# Nanobody substitutions against an ABM domain-containing protein

Target, an ABM domain-containing protein: MSVIMTMSVQGDPAKMEQIAGENPDRIRSIAERAKSHGLIAHRFYGSDDGQIMVVDEWPDPGSFQQFFEEATPEIQPIMQEVGASSEPQITFWRKLETHDDVGWES

Starting nanobody, numbered sequentially along the chain: QVQLVETGGGLVQPGGSLRLSCTASGFPIDKHFMNWVRQAPGKGLEWLSSIFSTPDLRLYADSVKGRFTISRDNAKNTLYLQMNSLQPDDTAVYFCAKGDWFFSPDDIDYWGQGTQVTVSS

Predicted structure:
């Protein structure tokens, strides 16, 4: 059963968008590496108060951990460039069986 | 009172191995981002490795990847650095540090006293 992973950092969402706009291949190559480790879904979000959040779907937490350890040299510079100054908060979420799903599967 | 004490340094021949220990008191290491850093003679600080508080994700500098392994034992409140395939370039004072996950001297809260590692034939 797949899991959702959320990762948040303090950082500048506008700078994240600038990095992606200036070098889209850099961001896409990281996503392709994640896909080779089983990444199912991936999106970035930003808040008005200077947070960046990644929402991923992974087959299991171990698949993400293998990817993250391998991809650190590519990810760490991006985190620094967006102004990250604290440990990212990473959480894995299991899907609850509430029978009220809407969207996302179209 | 927060305290970090490194042990396990020493003299070792090229190709050898050492395991460094860092015992923490005053805080639980599994709740904090922990780092290993070294300073070679006449050089600046070099970040080597980090471990996340949760989950136990691990980061390595390119210079040590594949040779060094960071780990911890939460019951002993102790951080470890297993160092394999040591070379003369690895000669340095090794420090354990509590701080943010990207190395920056301004972001480190506490440092240990350091332990000397010397790699020499």
């Amino acid at each position: 059963m797949s899991v959702i992973m959320t990762m948040s950092v303090q950082g500048d969402p506008a700078k994240m968008e600038q990095i992606a706009g200036e070098n889209p291949d850099r961001i896409r190559s990281i996503a392709e590496r994640a896909k080779s480790h089983g990444l199912i879904a991936h999106r970035f979000y930003g808040s008005d108060d200077g947070q960046i959040m990644v929402v991923d779907e992974w087959p299991d937490p171990g698949s993400f951990q293998q990817f993250f350890e391998e991809a650190t040299p590519e990810i760490q510079p991006i985190m620094q460039e967006v102004g990250a100054s604290s440990e990212p908060q990473i959480t894995f979420w299991r899907k609850l069986e509430t029978h009220d799903d809407v969207g996302w599967e179209s | 009172q927060v305290q970090l004490v490194e042990t396990g340094g020493g003299l070792v021949q090229p190709g050898g191995s050492l395991r460094l220990s860092c015992t923490a008191s005053g805080f639980p290491i599994d709740k904090h981002f922990m780092n290993w850093v070294r300073q070679a003679p006449g050089k600046g600080l070099e970040w080597l490795s980090s471990i996340f508080s949760t989950p136990d994700l691990r980061l390595y500098a390119d210079s040590v990847k594949g040779r060094f392994t960071i780990s911890r034992d939460n019951a002993k409140n102790t951080l470890y650095l297993q160092m394999n395939s040591l070379q003369p370039d690895d000669t340095a004072v090794y420090f354990c540090a509590k701080g943010d996950w990207f190395f920056s001297p301004d972001d480190i809260d506490y440092w240990g006293q350091g332990t000397q590692v010397t790699v020499s034939s």

Every structure and outcome here was computed, and none was measured.

## Round 1: S53K, L59Y, F102H

Predicted affinity after S53K and L59Y in CDR2 and F102H in CDR3 stood far below that of the starting design, which remained the incumbent. Binder S53 had hydrogen-bonded to target E87, while L59 and F102 had rested against target F68 and Q76, respectively. The variant could not be placed reliably, and no single substitution could be blamed.

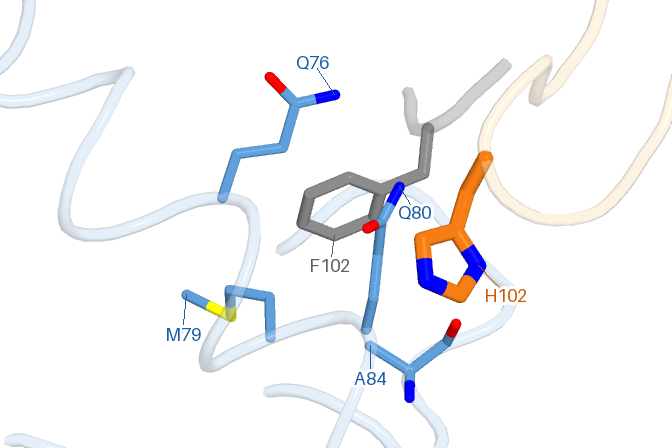
F102H overlaid on the earlier pose near target Q76, M79, Q80 and A84, with the old side chain gray, the new orange and the target blue. In every panel, a dashed line is a polar contact in that particular model; the discussion ignores those that don't recur across predictions.

## Round 2: F33Y

Introducing F33Y in CDR1 brought a decline in predicted binding. Binder F33 had lain against target E87 and made a backbone hydrogen bond to it. Tyrosine adds only a hydroxyl, so extra length or polarity may have been unwelcome, though the new pose was too uncertain to tell.

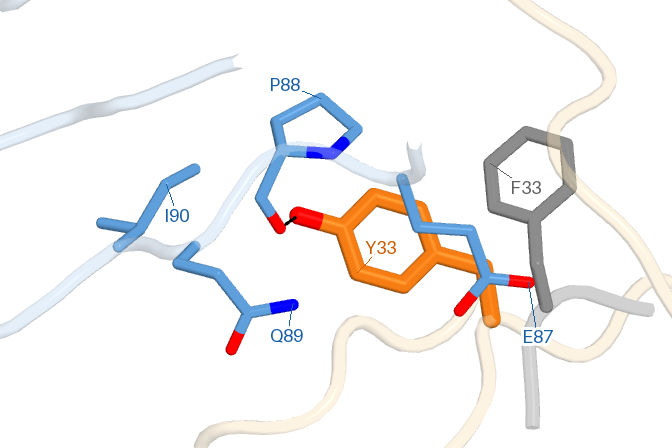
F33Y beside target E87, P88, Q89 and I90.

## Round 3: F33H

This round concerned F33H, and modelled binding worsened. Histidine offered a smaller, more polar ring that could in principle hydrogen-bond to target E87, but no dependable pose emerged. Together with F33Y, this suggested that polar rings suited the position poorly.

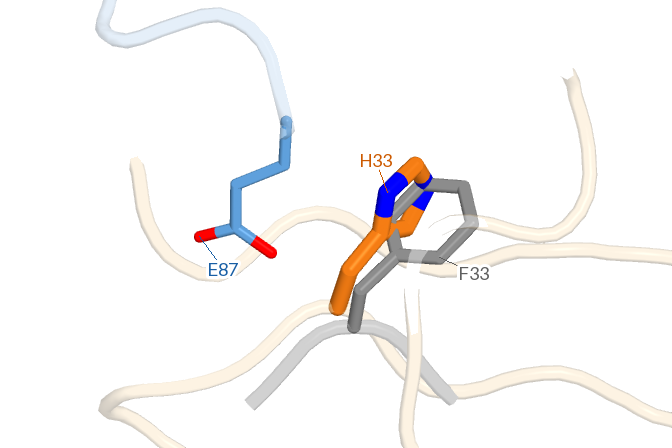
F33H beside target E87.

## Round 4: F33Y, S53R, W101Y

The binder was altered by F33Y, S53R and W101Y, and its predicted grip loosened greatly. Binder F33 and S53 had both engaged target E87, whereas W101 in CDR3 had no consistent partner. The variant's contacts were unresolved. As in round 1, a set placing positive charge near target E87 fared badly, although that charge was never tested alone.

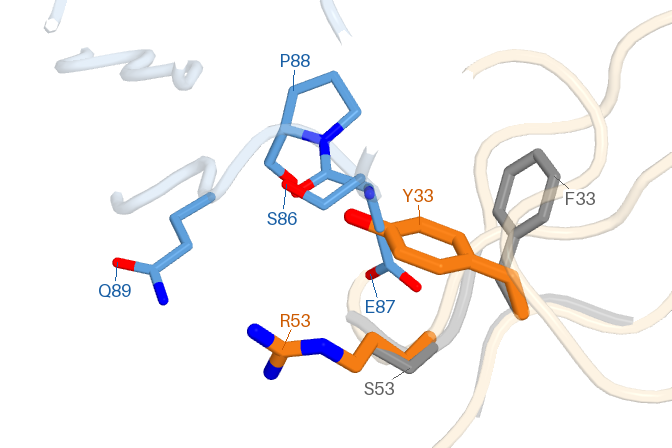
F33Y and S53R overlaid on the earlier pose near target S86, E87, P88 and Q89.

## Round 5: L57I

Evaluated L57I in CDR2. This binder was predicted to bind about as strongly as the incumbent and was not kept. Leucine had touched F64, Q65 and F68 on a target helix; its branched isomer instead met I90 on a target strand. Binder W101 gained contact with target Q76, and F102 with target S85, so gains and losses may have cancelled.

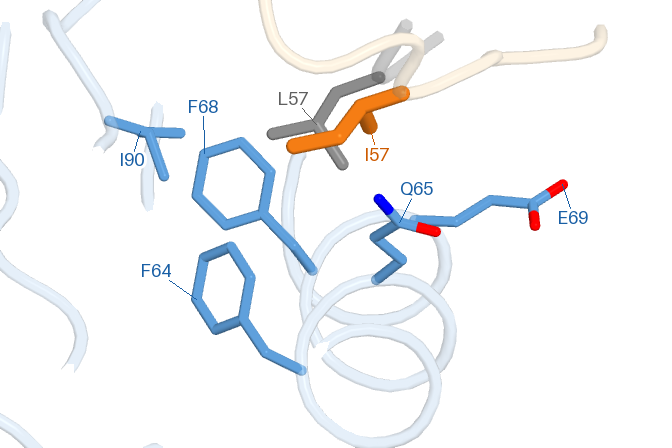
L57I among target F64, Q65, F68, E69 and I90.

## Round 6: F52I, D56E, L59F

Our model suggested that F52I, D56E and L59F, all in CDR2, severely hindered recognition of the target. The ring of binder F52 had spanned target F68, E87, P88 and I90, with L59 also on target F68; binder D56 had no regular contact. Losing that broad aromatic surface was a plausible cost, but the grouped substitutions and an uncertain pose left the cause open.

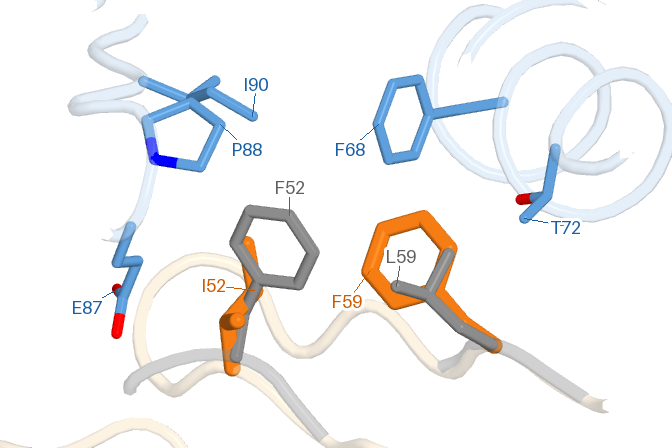
L59F and F52I overlaid on the earlier pose near target F68, T72, E87, P88 and I90.

## Round 7: F33V, I108L, D109G

Predicted affinity after F33V, I108L and D109G stood above that of the incumbent, and all three were carried forward. Binder V33 kept the packing and backbone hydrogen bond with target E87, while CDR3 positions 108 and 109 made no lasting contact before or after.

Binder H32 now lay against target E87 and hydrogen-bonded to it, as S53 lost its bonds there. Framework W47 gained target T72, and binder L57 lost target F64. A compact hydrophobic valine may have let CDR1 settle differently, but its share of the gain was not isolated.

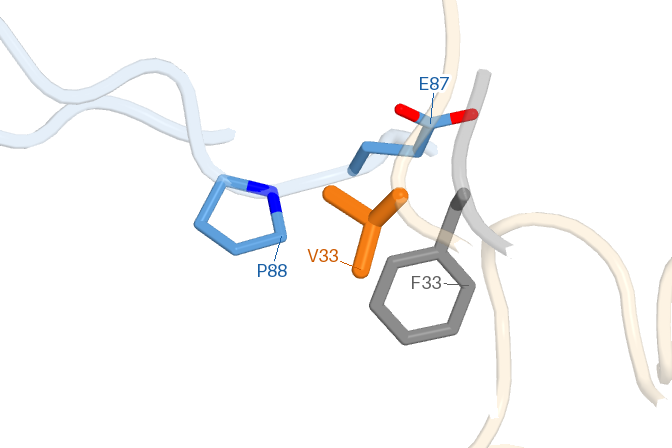
F33V beside target E87 and P88.

## Round 8: V33A

Introducing V33A produced a steep decline in computed binding against the new incumbent, with no trustworthy pose. Alanine could in principle retain the backbone bond to target E87, so valine's two extra methyl groups probably mattered for packing or for supporting the loop.

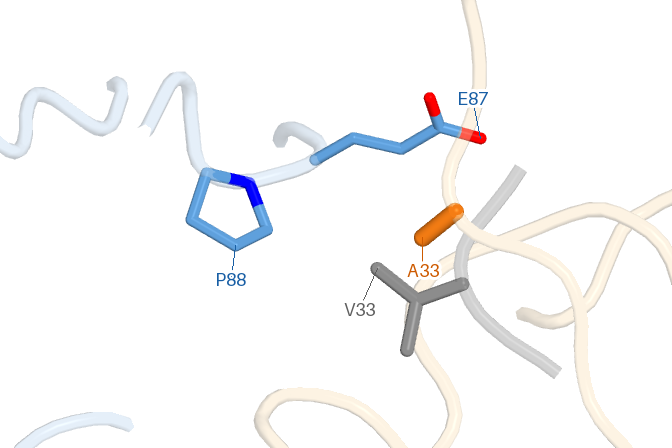
V33A beside target E87 and P88.

## Round 9: T54N

The substitution examined was T54N in CDR2, and predicted binding worsened. Threonine had grazed target I90, and the more polar asparagine only brushed target I90, T91 and F92. Binder L57 gained target F64 and I90, and F102 gained target T72. However, binder P55 lost target I90 and F92, and W47 lost target T72, which may have outweighed those gains.

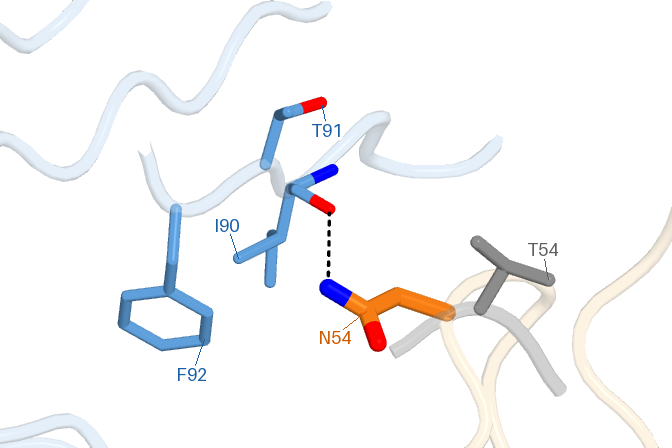
T54N beside target I90, T91 and F92.

## Round 10: R58H, F102Y, F103L

The binder was altered by R58H in CDR2 and F102Y and F103L in CDR3, and its modelled grip loosened. Position 58 lost its backbone hydrogen bond to target Q65, and framework K65 came away from target E69. Binder Y102 added hydrogen bonds to the backbone of target S85 and S86 but stopped packing against target Q76 and Q80; position 103 stayed marginal. The new polar bonds apparently did not repay the losses.

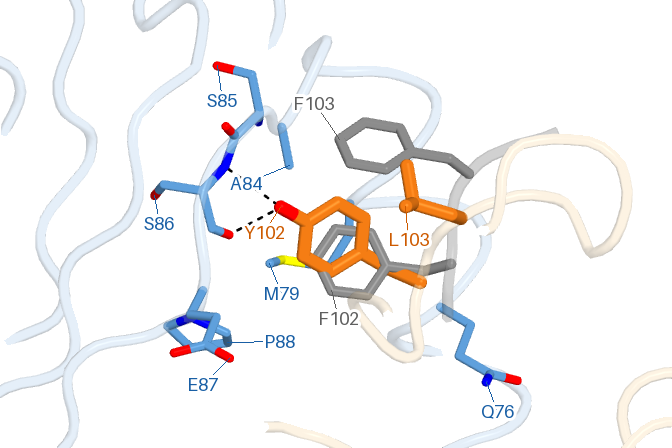
F102Y and F103L near target Q76, M79, A84, S85 and S86.

## Round 11: P28D, D106V, D107G

Evaluated P28D in CDR1 with D106V and D107G in CDR3. This binder was predicted to bind more strongly and became the incumbent. None of these positions touched the target consistently before or after, and one new contact, binder L108 with target S85, explained little. Reduced negative charge or altered loop shape might have contributed.

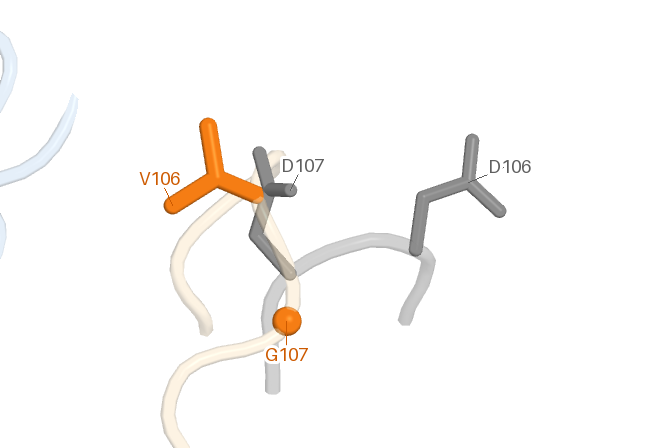
D106V and D107G, with the old binder overlaid on the new pose and no target residue near enough to draw.

## Round 12: L59H

Our model suggested that L59H strongly hindered recognition. Leucine had sat against target F68 and E69, and the histidine variant found no convincing placement. A polar ring was probably a poor replacement for aliphatic packing against the target's phenylalanine.

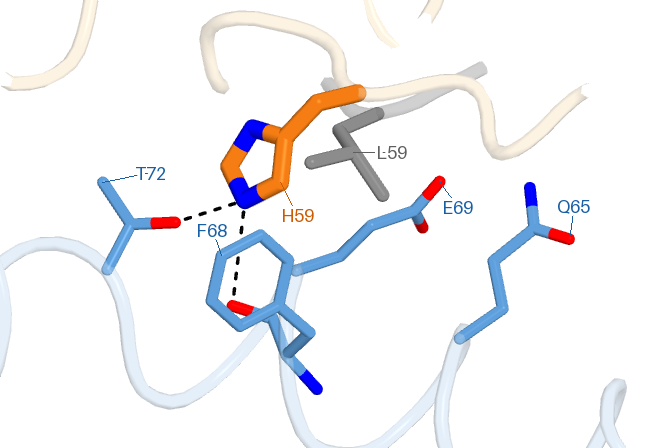
L59H near target Q65, F68, E69 and T72.

## Round 13: L59F

Predicted affinity after L59F stood far below that of the incumbent. Phenylalanine kept target F68 and E69 and added Q65; binder L57 gained target F92, while W47 lost target Q76. These contacts did not explain so large a drop. Hydrophobicity alone seemed insufficient here, and leucine's size and shape probably mattered.

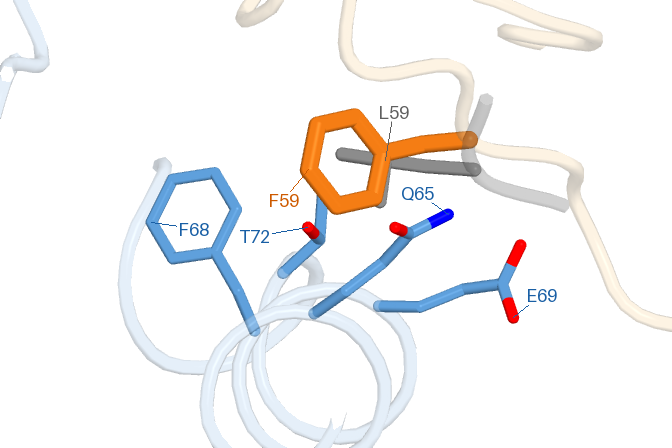
L59F near target Q65, F68, E69 and T72.

## Round 14: R58G, F102H, F103G

Introducing R58G, F102H and F103G gave a large decline in expected binding. Binder F102 had covered target Q76, M79 and A84, both phenylalanines had made backbone hydrogen bonds to target Q80, and binder R58 had been peripheral. No reliable pose remained. Lost hydrophobic surface and the flexibility of two new glycines were both possible causes.

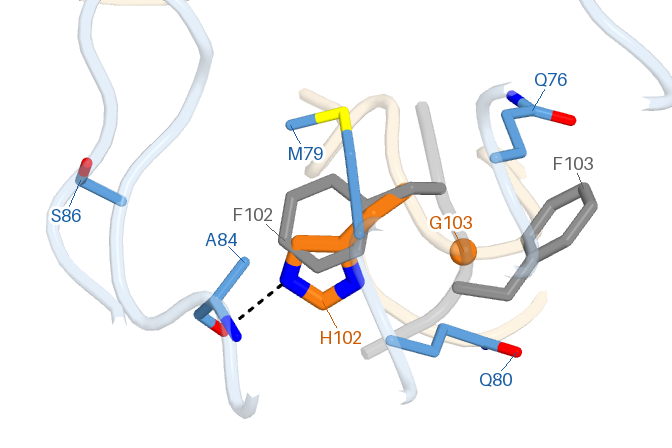
F102H and F103G near target Q76, M79, Q80, A84 and S86.

## Round 15: P55M, W101L, F102Y

This round concerned P55M, W101L and F102Y, and modelled binding worsened sharply. In the incumbent, W101 lay across target F68, T72, I75, Q76 and P88, with a backbone hydrogen bond to Q76. The smaller leucine only skimmed target Q76, and binder Y102 moved onto target F68 and T72, leaving M79 and A84.

In CDR2, M55 kept target F92 but traded I90 for P61, while binder T54 gained contacts on the target strand. Thinner hydrophobic coverage by CDR3 was a plausible, unproven cause.

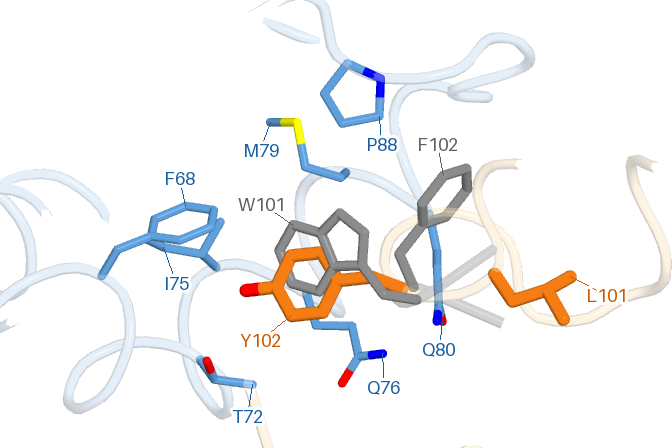
F102Y and W101L among target F68, T72, I75, Q76, M79, Q80 and P88.

## Round 16: H32K, L57R, W101L

The binder was altered by H32K, L57R and W101L, and its predicted grip became far weaker. The set replaced the histidine bonded to target E87, the leucine against target Q65 and the broadly packed tryptophan. With the pose undetermined, the effect of two long cationic side chains could not be separated from loss of the indole ring.

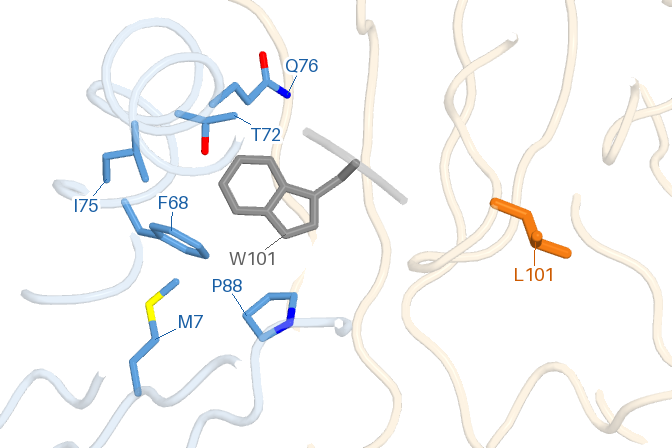
W101L overlaid on the earlier pose near target M7, F68, T72, I75, Q76 and P88.

## Round 17: L59K

Evaluated L59K. This binder was predicted to bind far more weakly than the incumbent and could not be positioned with confidence. Lysine might have paired with target E69, but replacing leucine with a charge beside target F68 probably cost more than such pairing could return.

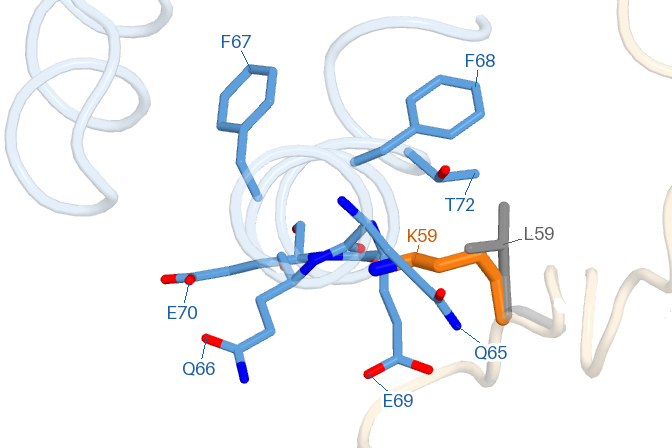
L59K overlaid on the earlier pose near target Q65, F68, E69, E70 and T72.

## Round 18: L57F

Our model suggested that L57F enhanced recognition, and the substitution was kept. Leucine had contacted only target Q65 in the incumbent; phenylalanine retained it and reached target F64 and F92. The larger ring plausibly bridged aromatic residues on the target's helix and strand, outweighing binder W101's lost packing against target Q76.

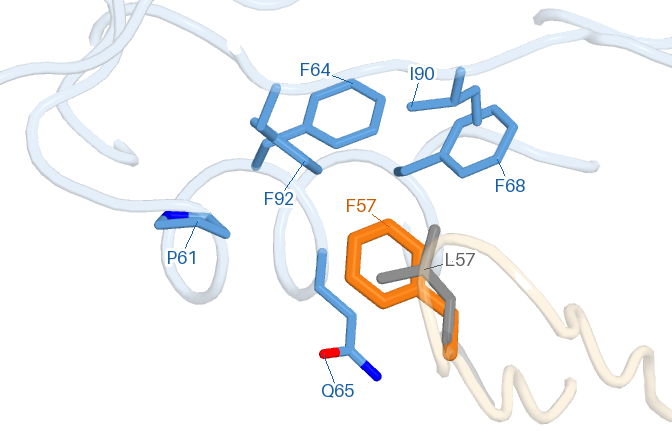
L57F among target P61, F64, Q65, F68, I90 and F92.

## The final design and what the predictions favored

Best design overall: QVQLVETGGGLVQPGGSLRLSCTASGFDIDKHVMNWVRQAPGKGLEWLSSIFSTPDFRLYADSVKGRFTISRDNAKNTLYLQMNSLQPDDTAVYFCAKGDWFFSPVGLGYWGQGTQVTVSS

It carried P28D, F33V, L57F, D106V, D107G, I108L and D109G, and was predicted to bind far better than the start, with a confidently modelled interface.

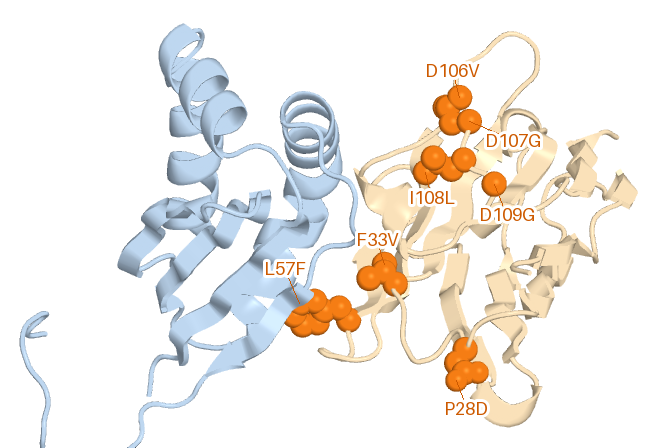
The final complex, with the target pale blue, the binder pale orange and side chains differing from the start as orange spheres.

The predictions favored hydrophobic coverage of the target's helices and adjoining strand. In CDR2, that meant aromatic F52 on target F68, P88 and I90, compact P55 on target I90 and F92, and aromatic F57 reaching target F64 and F92. Binder position 59 favored leucine over histidine, phenylalanine or lysine.

CDR3 did best with its large aromatics retained, although they were changed only in groups and their partners shifted between models. In the final pose, binder F102 rather than W101 covered target F68, T72 and P88, while F103 met target V9, Q76, M79, A84 and P88.

At target E87, the favored arrangement was a hydrogen bond from binder H32 beside a nonpolar residue larger than alanine at 33, here valine. Target E69 took a salt bridge from framework K65 and a backbone hydrogen bond from binder Y60.

The predictions argued against polar rings at binder position 33 and asparagine at 54. Every variant that added lysine or arginine also fared much worse, so the target's nearby glutamates were not reason enough to introduce positive charge.